A minibinder for a putative RNA polymerase delta subunit

The target is a putative delta subunit of DNA-directed RNA polymerase from Mycoplasmatota, possibly a single domain of that protein. Its binding site is mostly helical, with aliphatic side chains lying among acidic and basic ones.

The target sequence is: METIISIAIDFLKKYKEATFDEIFIEIQKRLMPKWEKQLPNESAEQILVRKRGELYKLLTIDGSFTPLGDNLWSLRSDLL

The starting design is a 94-residue minibinder: SDIEDLMIAYLGYLLRGDGAPEFFGMKPEEVVKLFVEEMKKEGMDMDELREIAEMVIEFMVRMKGLSEEQVKELRNKAEKFLKEIEELFERESQ

Predicted structure:
């Protein structure tokens, strides 16, 4: 299953910590074609703004992620 | 898709705490409405939503390391949530 949350978890399991932008770049690489199909009337820039907002919301509410400050994120320690 | 990520996040939220004040600033009944609206946008029925929920539960068990007790609690809370969605979805689909 490839979703925003699942990709973020996989990425942070591999790299341990990363900035929001680093996590988003990986998600974008994997999901942009799908987003373009789902949102055919939006420009690439509009899609990216929308999906960055979604990533931020999901990182804060999902409970698997720990903010480290300075725009850095990691997984909750029991998931590493 | 959006509904898969929302399901992962909300089921995780339900498992973490009774009486947590809000999910994305929403009360429980507002979350039920959100899911019904997302289902309508995608032309999804309850059978498809239940398949997504099962897939999400399996994902959470594998990737988030849930104990047997947490899995049992997760499945119970997911079923209650799905029943609330079903009731609203059927009412609005008539």
């Amino acid at each position: 299953m490839e979703t925003i949350i699942s990709i973020a978890i996989d990425f942070l399991k591999k790299y341990k910590e990363a900035t929001f932008d680093e996590i988003f770049i990986e998600i974008q690489k994997r999901l942009m074609p799908k987003w373009e199909k789902q949102l055919p009337n939006e420009s690439a820039e509009q899609i990216l703004v929308r999906k960055r907002g979604e990533l931020y919301k999901l990182l804060t509410i999902d409970g698997s992620f720990t903010p480290l400050g300075d725009n850095l994120w990691s997984l909750r320690s029991d998931l590493l | 898709s959006d509904i898969e990520d929302l399901m992962i996040a909300y089921l995780g939220y339900l498992l973490r705490g009774d009486g947590a004040p809000e999910f994305f600033g929403m009360k429980p009944e507002e979350v039920v409405k959100l899911f019904v609206e997302e289902m309508k946008k995608e032309g999804m029925d309850m059978d498809e939503l239940r398949e997504i929920a099962e897939m999400v539960i399996e994902f959470m068990v594998r990737m988030k390391g849930l104990s047997e007790e947490q899995v049992k609690e997760l499945r119970n809370k997911a079923e209650k949530f799905l029943k609330e969605i079903e009731e609203l979805f059927e009412r609005e689909s008539q």

The site includes the target's helical residues I4, I5, I9, L58, I61 and D62, along with M1, T3 and S64 in loops. The binder faces it with its first and third helices and nearby loops. Each round mutates the current lead, the best design up to that point. All structures and changes in binding described here are computed predictions, not laboratory measurements.

Round 1 checks R16Q in silico, and it looks like a major downgrade. In the starting design, R16 on the binder's first helix hydrogen bonds to the backbone of target I61 and D62. Glutamine can also donate hydrogen bonds, but it is shorter and uncharged, so it may fail to reach those carbonyls. The variant cannot be placed reliably on the target.

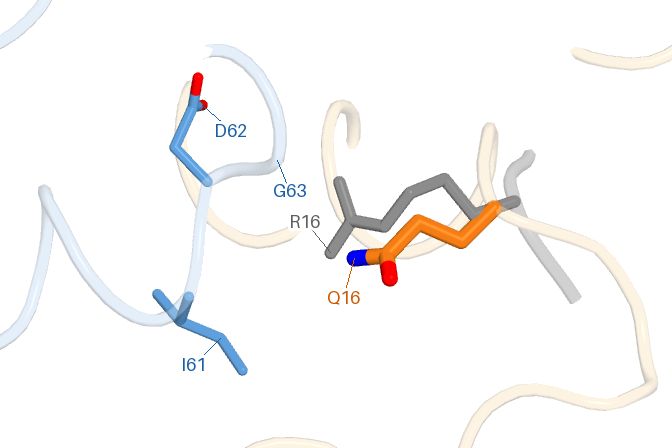
R16Q is overlaid on the earlier pose, with the old side chain in gray, the new one in orange and target I61, D62 and G63 in blue. Only one of the repeated predictions is pictured each time, with dashes for its possible hydrogen bonds; some don't hold up in repeat predictions, and the text doesn't count them.

In round 2, the predicted effect of M63V on affinity is strongly detrimental. M63, on the binder's third helix, rests against target K13. Methionine is long and flexible enough to lie along a lysine's hydrocarbon stem, whereas valine is short, branched and less suited to a helix. Either lost reach or helix strain could explain why no dependable complex emerges.

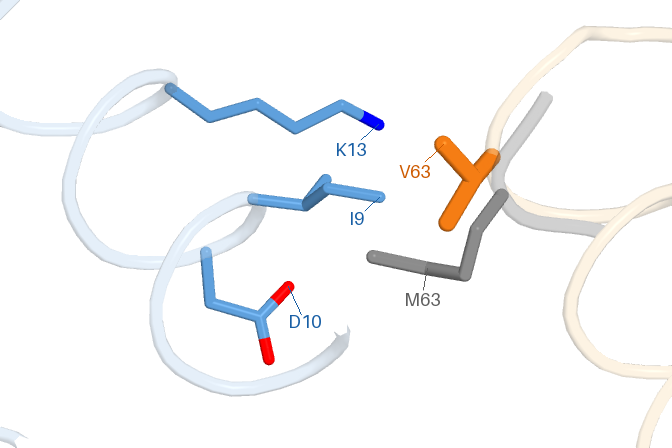
M63V is shown beside target I9, D10 and K13.

Round 3 sets K64H against the current lead, and modelled binding is much weaker. The binder's loop residue K64 forms a salt bridge with target D62 and a hydrogen bond with target S64. Histidine, shorter and mostly neutral, probably cannot maintain this pair, and the binder's position becomes uncertain.

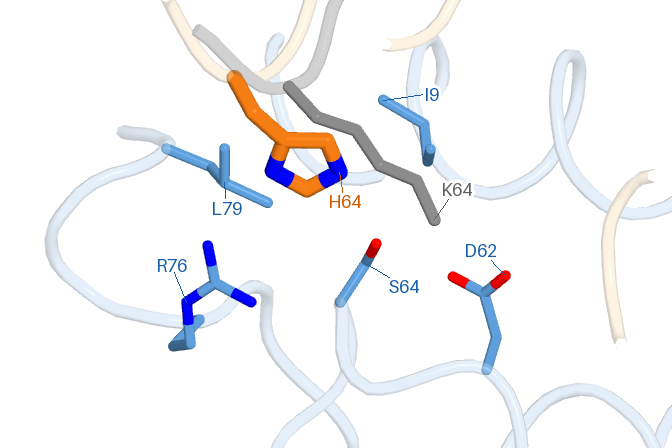
K64H is overlaid on the earlier pose near target I9, D62 and S64.

In round 4, F59S is predicted to make a far poorer binder than the current lead. F59 on the third helix lies against target M1, S6 and I9. Serine offers much less surface and reach, which may matter here, but the variant has no trustworthy bound arrangement from which to confirm a cause.

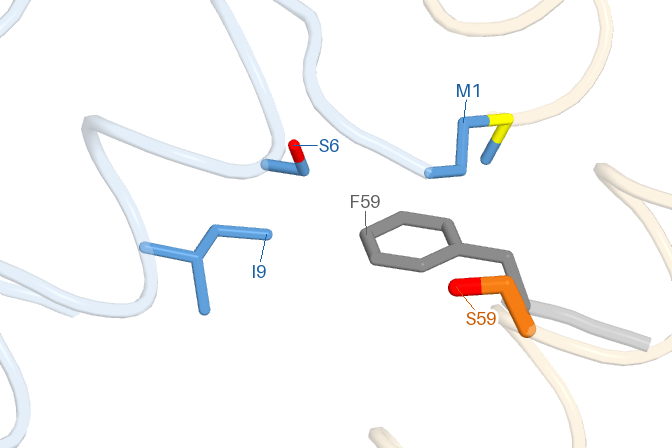
F59S is overlaid on the earlier pose beside target M1, S6 and I9.

Round 5 tests D2R+E4M computationally, and the pair looks like a severe setback. On the first helix, binder D2 forms a salt bridge with target K51 while sitting near the like-charged target E54, and binder E4 touches target T3. Arginine could complement E54 but repel K51, while methionine removes a negative charge. The new contacts are unresolved, and neither mutation can be blamed alone.

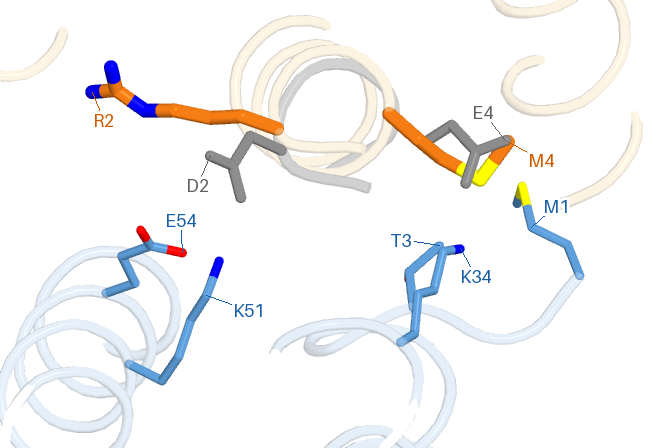
D2R+E4M is overlaid on the earlier pose near target T3, K51 and E54.

In round 6, the expected effect of A9Q on affinity is very damaging. A9, on the first helix, only grazes target I5, L58, I61 and D62. Such light contact need not mean spare room. Glutamine may crowd this largely nonpolar patch, and no clear binding mode is found for it.

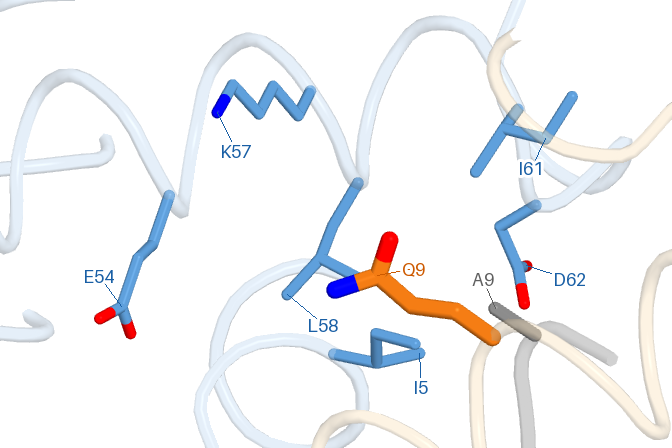
A9Q is overlaid on the earlier pose among target I5, L58, I61 and D62.

Round 7 compares K64R with the current lead, and predicted binding is far weaker. Arginine keeps the positive charge that lysine offers to target D62 and S64, yet gives no reliable complex. Taken with K64H, this suggests that the site depends on the reach and compact tip of lysine as well as its charge.

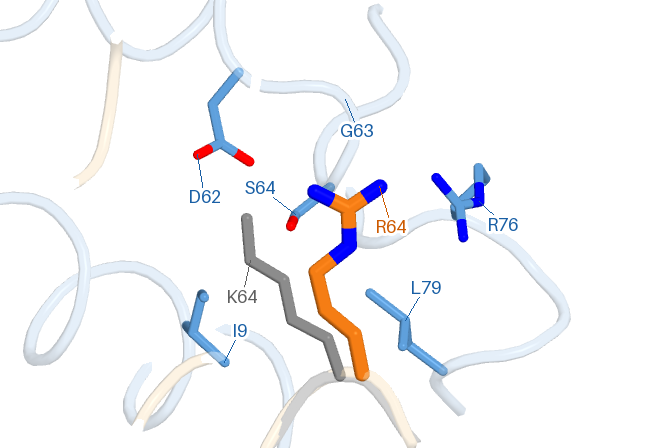
K64R is shown with target D62, S64, R76 and L79.

In round 8, E4A is predicted to make a better binder than the current lead. The first-helix glutamate lies against target T3, whereas alanine only brushes target M1 and T3. The contacts do not explain the gain, although alanine's preference for helices or the removal of a charge from the interface may contribute. E4A is carried forward.

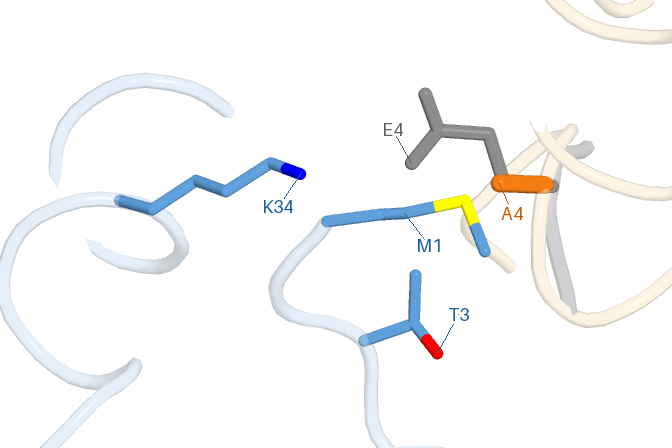
E4A is shown beside target M1, T3 and K34.

Round 9 checks R16Q in silico on this new background, and it again looks like a large downgrade. Binder R16 still hydrogen bonds to the backbone of target I61 and D62 in the lead, and glutamine again leaves the docking uncertain. Alanine at binder position 4 apparently does not make those bonds dispensable.

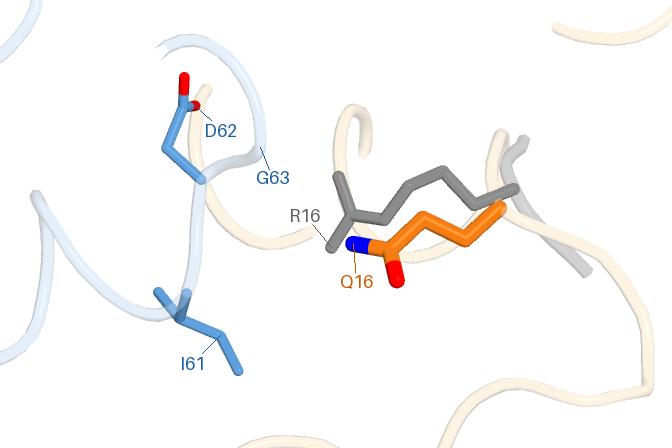
R16Q is overlaid on the earlier pose beside target I61, D62 and G63.

In round 10, the computed effect of V56I on affinity is sharply detrimental. V56 on the third helix contacts target M1. Isoleucine adds just one methylene group, yet the variant has no convincing placement. Tight packing is a possible cause, but the contacts alone do not account for so large a loss.

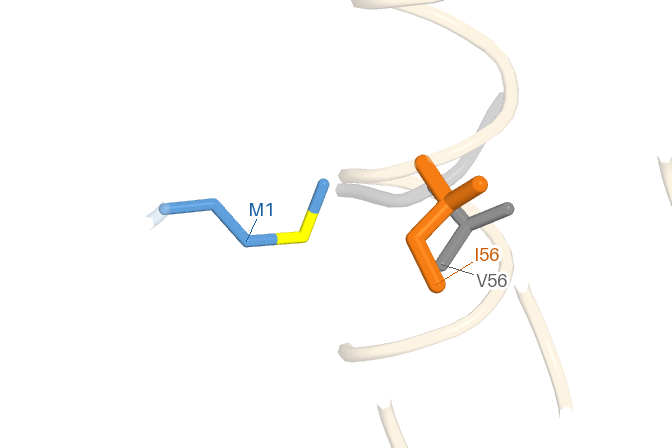
V56I is overlaid on the earlier pose next to target M1.

Round 11 sets F59Y against the current lead, and modelled binding is much weaker. Tyrosine retains the ring that meets target M1, S6 and I9, but adds a hydroxyl that needs space and a hydrogen-bonding partner. It may find neither in the position that phenylalanine occupies, though the resulting complex is too uncertain to tell.

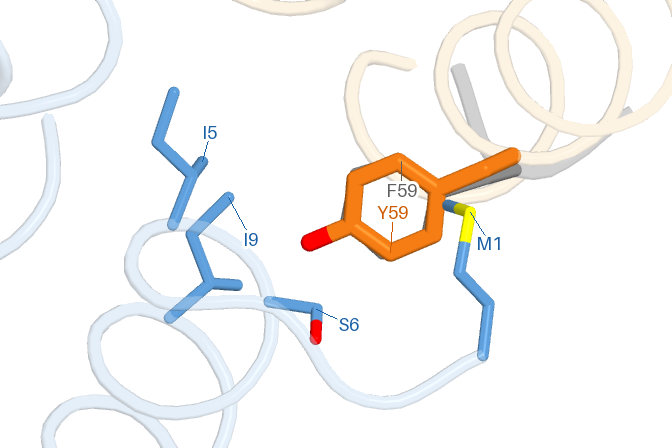
F59Y is shown with target M1, I5, S6 and I9.

In round 12, F24Q is predicted to leave a much poorer binder than the current lead. The binder's loop residue F24 covers target K57 and I61, sharing the isoleucine with its neighbor F23. An aromatic face suits these hydrocarbon surfaces, and a polar amide is probably a poor substitute. No well-defined complex is obtained.

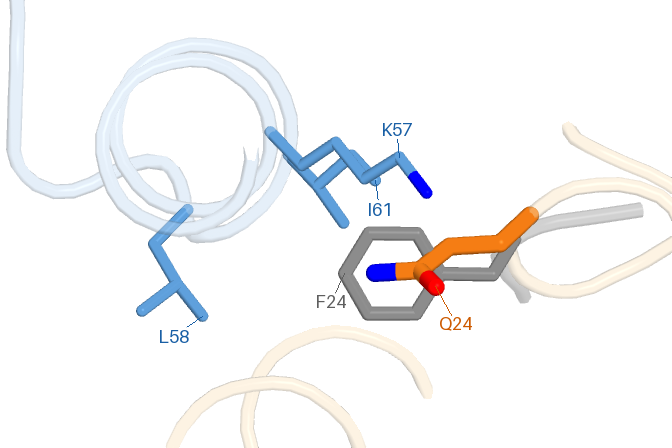
F24Q is shown beside target K57, L58 and I61.

Round 13 examines A9L computationally, and it looks like a steep downgrade. Leucine is a chemical match for target I5, L58 and I61, which alanine lightly touches along with target D62, but the binder can no longer be positioned with confidence. Since polar glutamine and nonpolar leucine both fare badly, size is the likelier constraint.

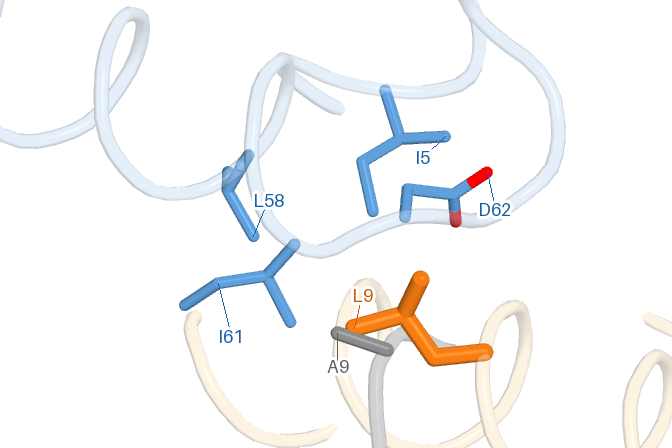
A9L is shown among target I5, L58, I61 and D62.

In round 14, the predicted effect of F59E on affinity is strongly beneficial. Glutamate keeps the contact with target S6, gives up those with target M1 and I9, and sits near the like charge of target D10, none of which explains a gain. Other contacts change too, however. Binder R62 gains a salt bridge with target D10, binder I8 now touches target T3, and binder M63 shifts its packing from target K13 to S6.

The benefit may therefore come from a resettling of the third helix that glutamate allows and serine or tyrosine does not. Simply removing the ring seems insufficient, given F59S, although that mutation was made before E4A. The design with E4A+F59E becomes the current lead.

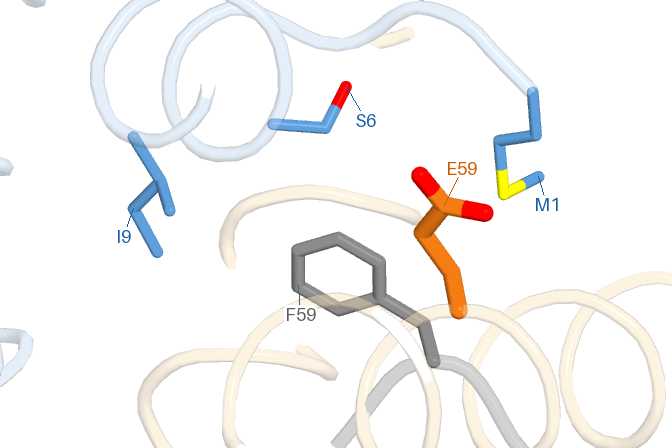
F59E is shown beside target M1, S6 and I9.

Round 15 compares M63D with the current lead, and expected binding is far weaker. Binder M63 now lies against target S6 and I9, while its backbone hydrogen bonds to target K13. Aspartate would put a short, charged group beside the isoleucine, and it yields no credible bound structure. As with M63V, the likely loss is a long, adaptable nonpolar side chain.

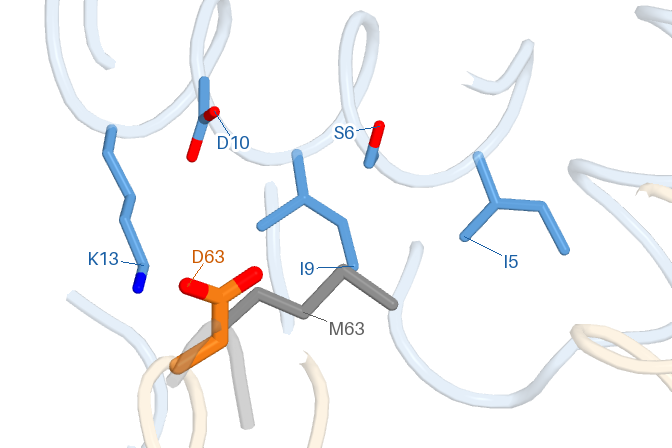
M63D is overlaid on the earlier pose near target S6, I9, D10 and K13.

In round 16, D18G+G65N is predicted to make a better binder than the current lead. Both positions lie in binder loops, and neither has a persistent target contact beforehand. G18 still has none, whereas N65 hydrogen bonds to the backbone of target D78 and rests against target L79. These new contacts are a plausible source of the gain, but D18G could also act through charge or loop flexibility, so the credit cannot be divided. Both mutations are kept.

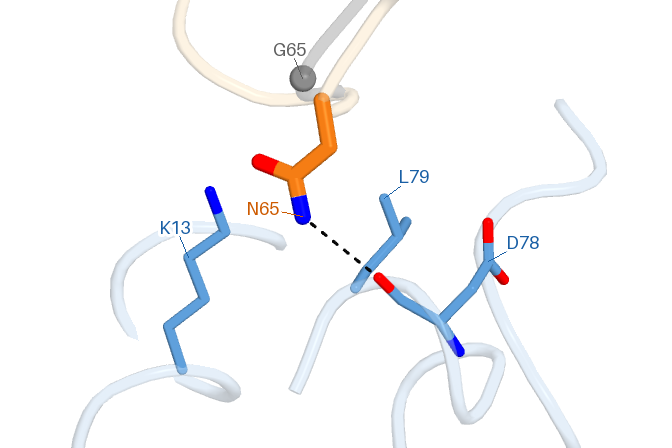
G65N is shown with target K13, D78 and L79.

The best design in the series carries E4A+D18G+F59E+G65N and is predicted to bind far better than the start, with a confidently modelled interface.

Its sequence is: SDIADLMIAYLGYLLRGGGAPEFFGMKPEEVVKLFVEEMKKEGMDMDELREIAEMVIEEMVRMKNLSEEQVKELRNKAEKFLKEIEELFERESQ

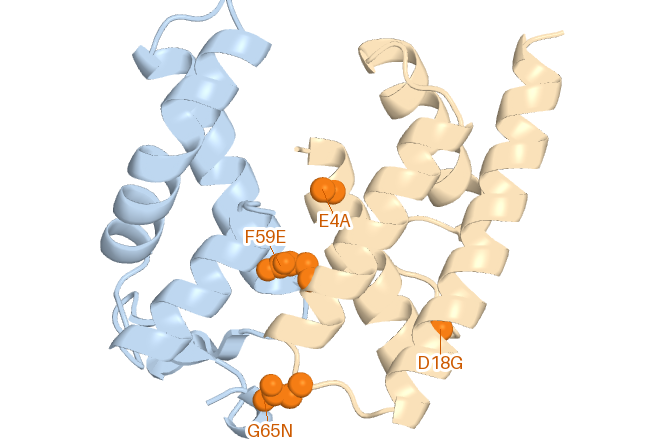
The whole final complex is shown with the target in pale blue, the binder in pale orange and the side chains that differ from the start as orange spheres.

For this target, the predictions favor nonpolar cover bordered by well-placed polar groups. Around target I61 and D62, they favor binder R16 for backbone hydrogen bonds, an aromatic F24 beside F23, and lysine at binder position 64 to engage target D62 and S64. Binder D5 and I8 meet the target around T3 and I5, and binder M55 meets target M1, although these three, like F23 and R62, are never varied. On the third helix, the preferred combination is E59, R62 paired with target D10, and a flexible M63 over target S6 and I9. Alanine is favored at binder position 4, as is N65, reaching target D78 and L79, when accompanied by G18.

The predictions argue against enlarging binder A9 or V56, shortening R16 or M63, making F24 polar, placing serine or tyrosine at position 59, or introducing D2R+E4M. Even conservative exchanges such as K64R and V56I carry large predicted penalties, so shape appears to matter here as much as chemical class.